Side-chain swaps in a nanobody against a DUF1850 protein

The binder covers a patch of strands and loops where exposed tryptophans and small hydrophobic side chains lie among acidic and basic ones. The patch belongs to a DUF1850 domain-containing protein from Pseudomonadota, and the binder is a 121-residue nanobody. All structures and effects described here come from a model's calculations, and none has been measured.

Target sequence: MLGTLCLVAGALSASEPATHFTLRWQHSIEKIAWEEDYSVAGTWLVLTGARIRGSGAGMDPPEGAWLDHGVWHYRLADPWRERVVLARSPYVRDYDMCIDGACAPLHHWIPVSAGTTTLSACARPDTAG

Starting nanobody: QVQLVESGGGLVQAGGSLRLSCAASGFTFSTYAMHWYRQAPGKEREWVAAISSEEGVAHYADSVKGRFTISRDNAKNTVYLQMNSLKPEDTAVYYCNVKEVYPGGQSLNYWGQGTQVTVSS

Residues are numbered sequentially along each chain, without an antibody numbering scheme. Every swap is in the nanobody, whose three binding loops are CDR1, CDR2 and CDR3. Each variant is built from and compared with the parent, the best design up to that point.

1. What happens when tyrosine 102 in CDR3 is changed to aspartate? Result: Predicted affinity falls sharply. The tyrosine lies against target Val85, whereas the variant cannot be placed reliably on the target. A short, charged side chain is probably a poor cover for that hydrophobic spot.

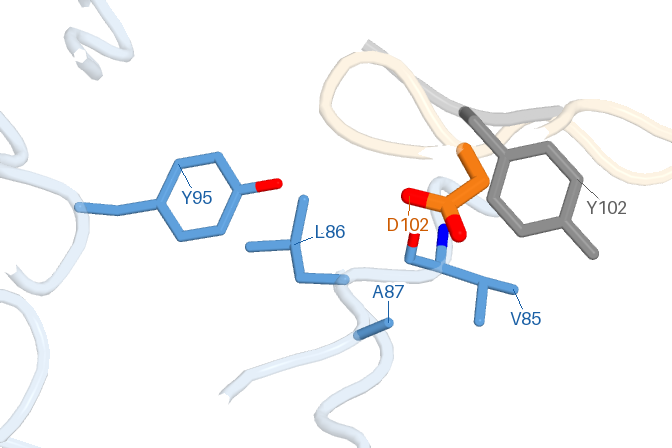
Tyrosine 102 to aspartate near target Val85, Leu86 and Tyr95, with the old side chain gray, the new one orange and target residues blue. The close-ups each come from a single predicted structure, whose polar contacts are dashed; the text goes by what most predictions agree on, which may be fewer bonds.

2. How does glutamate 54 to lysine, in CDR2, fare? Result: The variant is predicted to bind better and becomes the parent. Either side chain only grazes target Glu82, so the gain may come from replacing a repelling charge with an attracting one. Elsewhere, binder Trp47 gains a hydrogen bond to target Asp78, and binder His59 loses one to target Trp44.

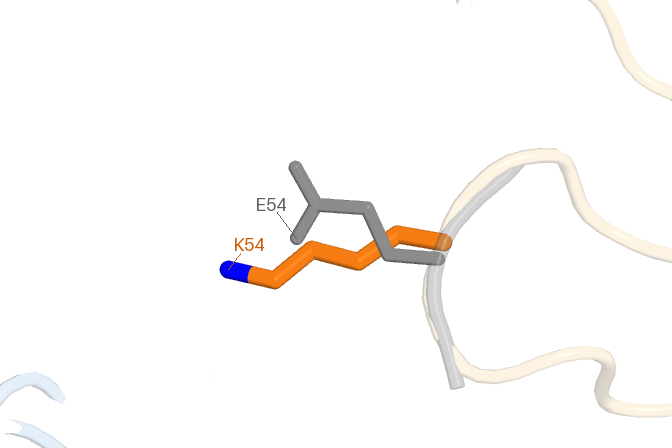
Glutamate 54 to lysine, with no target residue near enough to be drawn.

3. What about tyrosine 32 to lysine, in CDR1? Result: Predicted affinity rises, and Lys32 is carried forward. The tyrosine rests against target Arg83, while the lysine puts a positive charge near that positive side chain. This would ordinarily be unfavorable, so the contacts do not explain the gain.

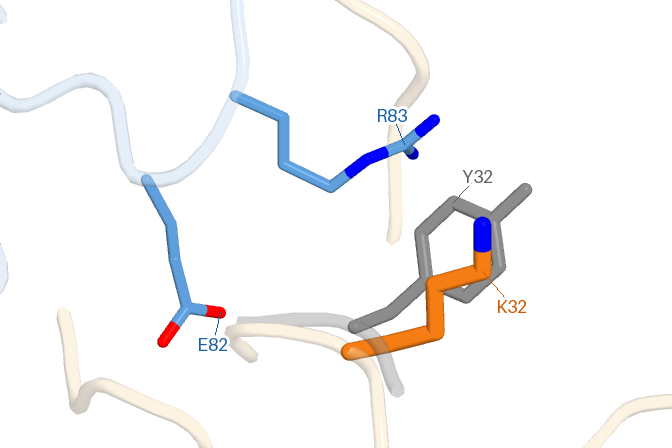
Tyrosine 32 to lysine beside target Glu82 and Arg83.

4. What does alanine 58 to leucine do in CDR2? Result: By the model, this variant is much less likely to bind. Neither residue makes a lasting contact with the target. However, hydrogen bonds disappear between binder Trp47 and target Asp78, binder Lys54 and target Glu82, and binder Val57 and target Trp44. The added bulk may unsettle the loop in this parent.

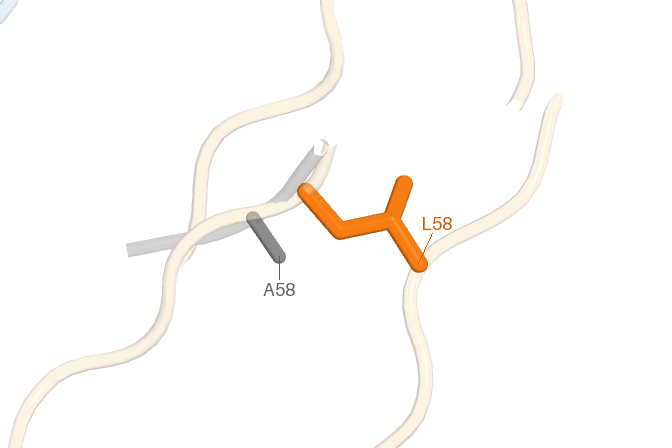
Alanine 58 to leucine, with no target residue within drawing range.

5. What follows from lysine 99 to arginine, in CDR3? Result: The variant is predicted to bind worse. Both residues form a salt bridge with target Asp78, but arginine also brings its charge close to target Arg81, a plausible source of repulsion. Binder Tyr37 also replaces Trp47 as a hydrogen-bond partner of target Asp78.

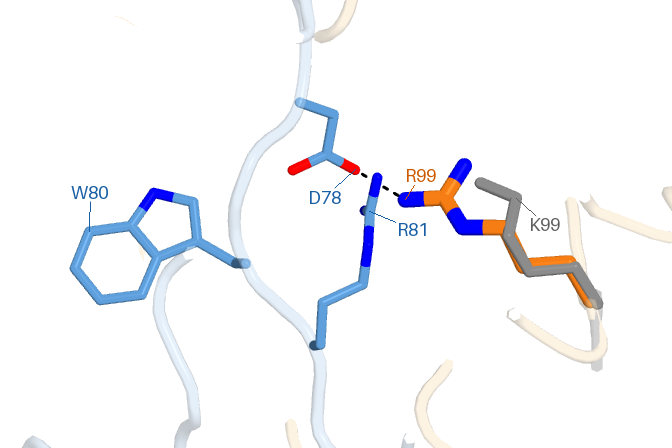
Lysine 99 to arginine among target Asp78, Trp80 and Arg81.

6. How does the model treat serine 52 to phenylalanine, in CDR2? Result: Predicted affinity drops steeply. The serine sits against target Trp44, and with phenylalanine no dependable binding arrangement emerges. Aromatic rings often pair well, but there is probably no room for another here.

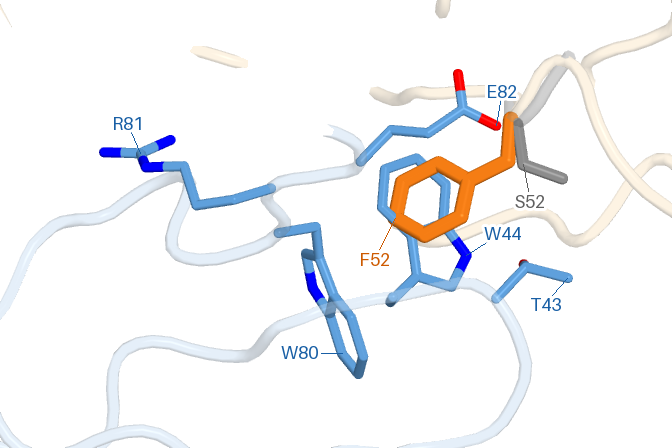
Serine 52 to phenylalanine, overlaid on the parent's pose near target Thr43, Trp44 and Glu82.

7. What if serine 53 to asparagine in CDR2 joins tyrosine 102 to asparagine and proline 103 to alanine in CDR3? Result: The variant is predicted to bind far worse. In the parent, Ser53 hydrogen-bonds to target Glu82, Tyr102 covers target Val85, and Pro103 nestles among target Leu23, Trp25, Val84, Leu86 and Tyr95. The variant has no convincing placement. Lost hydrophobic contact could contribute, but the swaps cannot be judged separately.

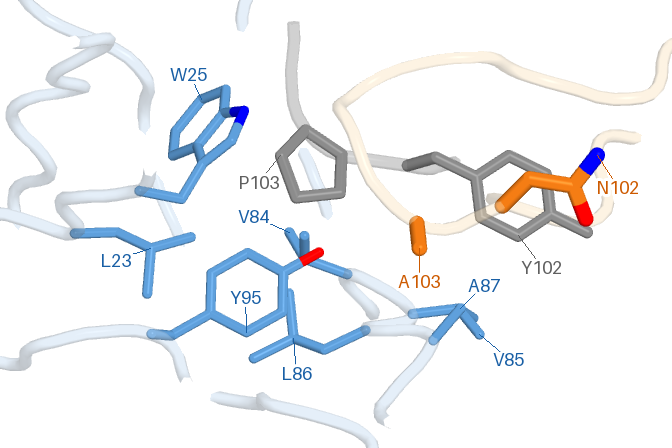
Proline 103 to alanine and tyrosine 102 to asparagine, overlaid on the parent's pose near target Trp25, Val85 and Leu86.

8. What does serine 53 to arginine do on its own? Result: Binding becomes much less likely, by the model. Arginine keeps the backbone hydrogen bond to target Glu82 and trades serine's side-chain hydrogen bond for packing and a salt bridge. Binder His59 regains its bond to target Trp44, but binder Trp47 and Lys54 lose theirs to target Asp78 and Glu82. Fitting the long side chain may cost more than the charge pair returns.

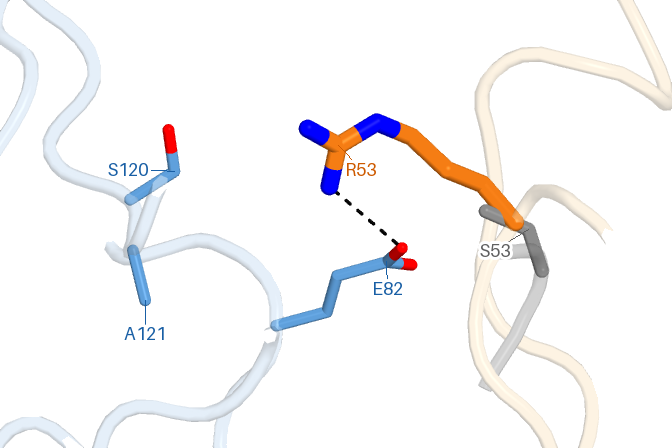
Serine 53 to arginine near target Glu82, Ser120 and Ala121.

9. How do alanine 50 to leucine, serine 52 to methionine and valine 101 to tryptophan work together? Result: Predicted affinity falls a long way. In the parent, Ala50 brushes target Trp44 and Ser52 lies against it, while Val101 in CDR3 contacts target Arg81 and forms a backbone-to-backbone hydrogen bond with target Val85. The model cannot settle on a pose for the variant. All three swaps add bulk, so crowding is a reasonable guess.

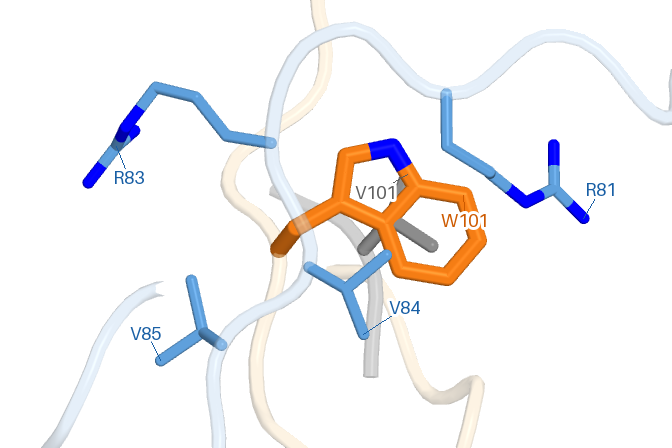
Valine 101 to tryptophan, overlaid on the parent's pose near target Arg81, Val84 and Val85.

10. And serine 52 to glutamine? Result: The variant is predicted to bind much worse. Glutamine keeps the contact with target Trp44, reaches target Glu82 and hydrogen-bonds to target Thr43. In exchange, binder Ala33 leaves target Trp44, and binder Trp47 and Lys54 lose their bonds to target Asp78 and Glu82. Taken with phenylalanine, this suggests that position 52 needs to stay small.

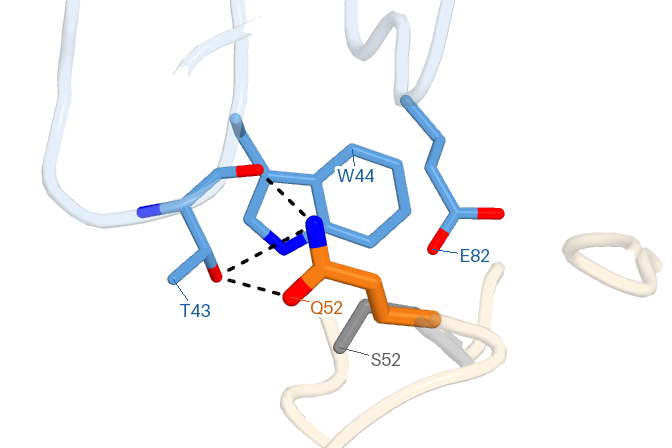
Serine 52 to glutamine beside target Thr43, Trp44 and Glu82.

11. What comes of combining alanine 50 to proline, glycine 56 to aspartate and alanine 58 to leucine around CDR2? Result: The variant is predicted to bind better, and all three swaps enter the parent. Pro50 presses against target Trp44, which alanine only brushed. Where glycine had no steady partner, Asp56 hydrogen-bonds to the side chain and backbone of target Thr43 and makes a backbone hydrogen bond with target Trp44. Leu58 now meets target Ala41, Trp44 and Trp80. Binder Trp47 and Lys54 gain contacts with target Pro79 and Thr43, though some hydrogen bonds to target Asp78 and Glu82 go. Since leucine alone was unfavorable, its new neighbors probably help position it.

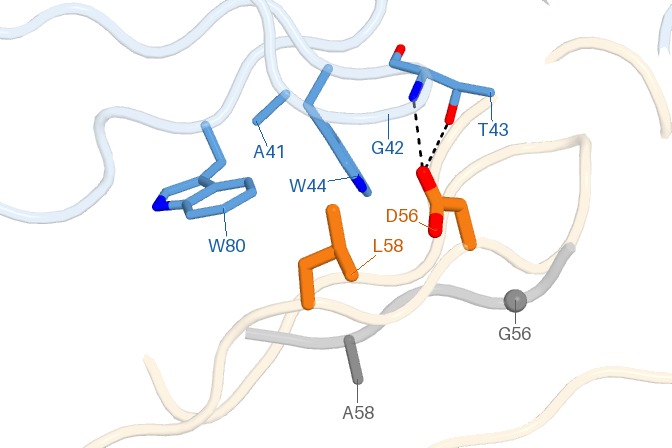
Glycine 56 to aspartate and alanine 58 to leucine near target Ala41, Thr43, Trp44 and Trp80.

12. What is the effect of threonine 31 to valine, serine 53 to arginine and proline 103 to arginine? Result: By the model, the variant is far less likely to bind. Thr31 in CDR1 only skims target Glu82 and Arg83, but Ser53 hydrogen-bonds to target Glu82 and Pro103 fills the hydrophobic patch around target Trp25. No trustworthy pose remains. Arg53 was already unfavorable alone, and a charge in that patch may add to the cost.

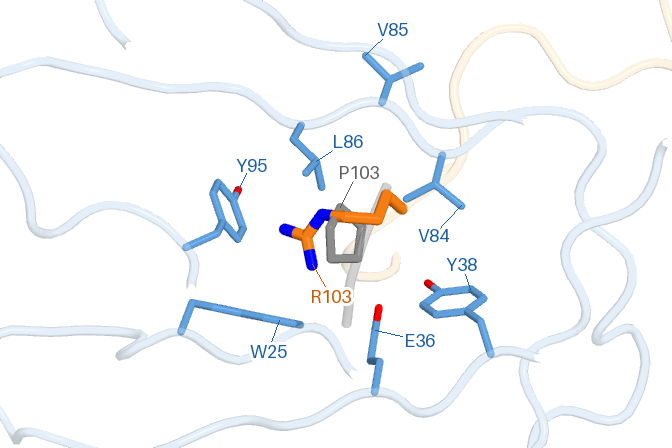
Proline 103 to arginine near target Trp25, Glu36, Val84 and Leu86.

13. How does CDR2 respond to serine 53 to glycine, lysine 54 to arginine and aspartate 56 to serine? Result: Predicted affinity declines sharply. Gly53 keeps only the backbone bond to target Glu82, and Arg54 touches target Thr43 as lysine does. Ser56 hydrogen-bonds to target Trp44 but lacks aspartate's bonds to target Thr43. These losses seem to outweigh a regained salt bridge between binder Lys99 and target Asp78.

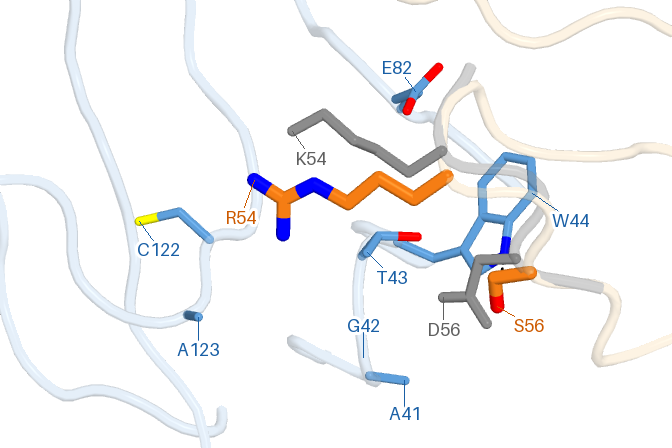
Aspartate 56 to serine and lysine 54 to arginine near target Thr43, Trp44 and Glu82.

14. What does leucine 58 to valine change? Result: The variant is predicted to bind worse. Valine still touches target Trp44 and Trp80 but no longer reaches target Ala41, and binder Asp56 loses its bond to the backbone of target Thr43. Leucine's extra length apparently suits this version of the loop.

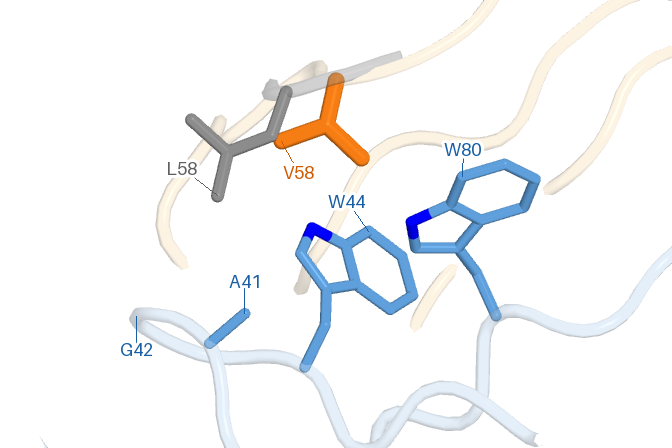
Leucine 58 to valine among target Ala41, Trp44 and Trp80.

15. What about histidine 35 to phenylalanine in CDR1, with valine 101 to phenylalanine and glycine 105 to lysine in CDR3? Result: The model makes binding much less likely. Position 35 still touches the target only lightly, Phe101 keeps valine's contacts, and Lys105 lies against target Pro62, Tyr74 and Leu76, which glycine just skims. However, binder Trp47 loses target Pro79 and binder Leu58 loses target Trp80. The larger side chains may together shift the nanobody.

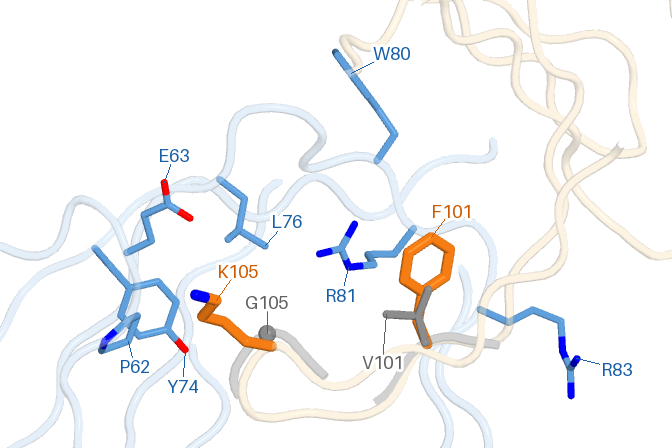
Valine 101 to phenylalanine and glycine 105 to lysine near target Pro62, Tyr74, Leu76 and Arg81.

16. What happens with proline 50 to alanine, lysine 54 to glutamate and aspartate 56 to glycine, all starting residues? Result: Predicted affinity falls heavily. Ala50 and Gly56 have no steady contacts, and Glu54 only grazes target Thr43 and Glu82. Binder Val57 and His59 now lie against target Trp44, but binder Ser52 loses its bond to target Thr43 and Leu58 loses target Ala41. This fits the idea that Leu58 depends on its neighbors.

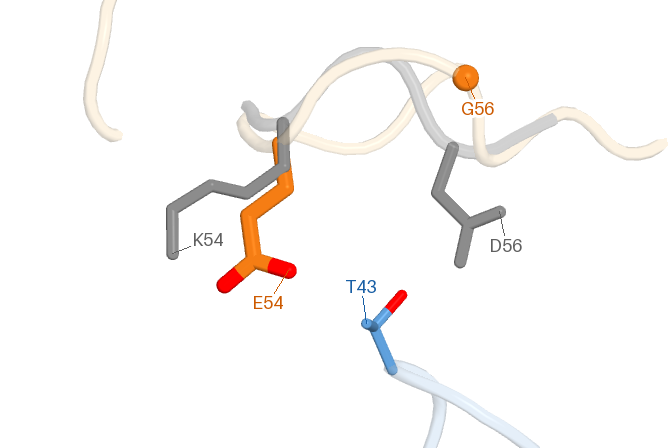
Aspartate 56 to glycine and lysine 54 to glutamate near target Thr43, with the parent overlaid on the variant's pose.

17. How do lysine 32 to aspartate, serine 53 to tyrosine and glycine 105 to threonine fare? Result: The variant is predicted to bind far worse, and its placement is uncertain. In the parent, Lys32 and Gly105 make only glancing contacts, while Ser53 hydrogen-bonds to target Glu82. A bulky ring at 53 or a negative charge near that glutamate could be responsible, but neither is tested alone.

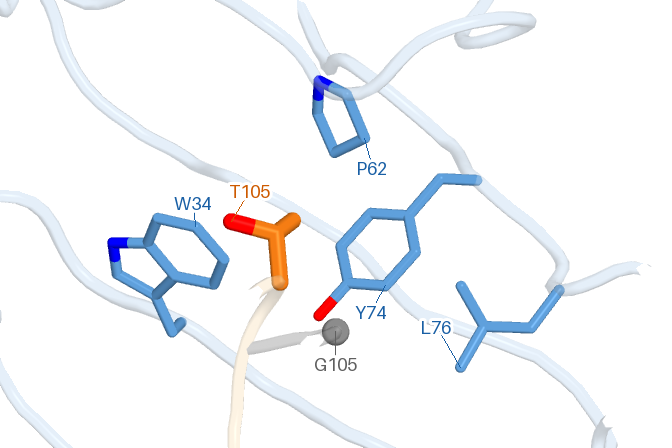
Glycine 105 to threonine near target Trp34, Pro62, Tyr74 and Leu76.

18. What results from threonine 31 to valine, isoleucine 51 to threonine and aspartate 56 to alanine? Result: By the model, binding is much less likely. Positions 31 and 51 remain marginal contacts. Ala56 loses all of aspartate's hydrogen bonds and merely brushes target Trp44, while binder Ser52 loses its bond to target Thr43 and Leu58 leaves target Ala41. Losing aspartate is a plausible cause, although Thr51 could also disturb the loop from within.

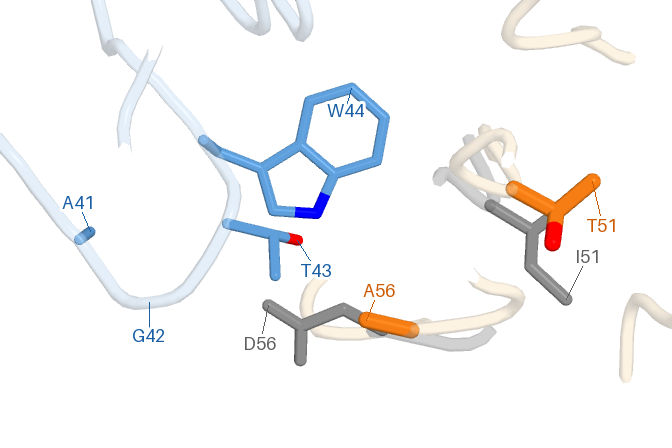
Aspartate 56 to alanine and isoleucine 51 to threonine near target Ala41, Thr43 and Trp44.

The best design overall is variant 11, which carries Lys32, Pro50, Lys54, Asp56 and Leu58. It is predicted to bind far better than the starting nanobody, and the model is confident of its interface.

Final nanobody: QVQLVESGGGLVQAGGSLRLSCAASGFTFSTKAMHWYRQAPGKEREWVAPISSKEDVLHYADSVKGRFTISRDNAKNTVYLQMNSLKPEDTAVYYCNVKEVYPGGQSLNYWGQGTQVTVSS

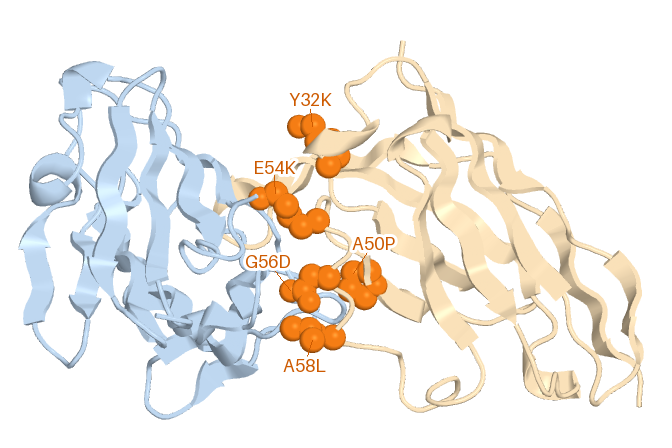
The whole final complex, with the target pale blue, the binder pale orange and side chains that differ from the start as orange spheres.

What does this target want from a binder? The predictions favor hydrophobic cover for target Trp44 and Trp80, supplied by binder Ala33, Trp47, Pro50 and Leu58, alongside Asp56 hydrogen-bonding to target Thr43. Pro50, Asp56 and Leu58 are favored as a set. Small polar serines suit binder positions 52 and 53, where they bond to target Thr43 and Glu82. Lysine is preferred to the starting residue at binder positions 54 and 32, the latter for unclear reasons.

In CDR3, the predictions favor keeping Val101 with its backbone bond to target Val85, an aromatic Tyr102 over the same residue, and compact Pro103 against target Leu23, Trp25, Val84 and Leu86. The evidence for positions 101 and 103 comes only from combined swaps. Binder Gly104 and framework Tyr37 add hydrogen bonds to target Glu36 and Asp78.

The changes to avoid, by the model, are larger side chains at binder positions 52 and 53, aspartate at 102, arginine at 99, and leucine at 58 without its supporting neighbors. An added salt bridge or hydrogen bond does not guarantee a predicted gain when surrounding contacts are lost.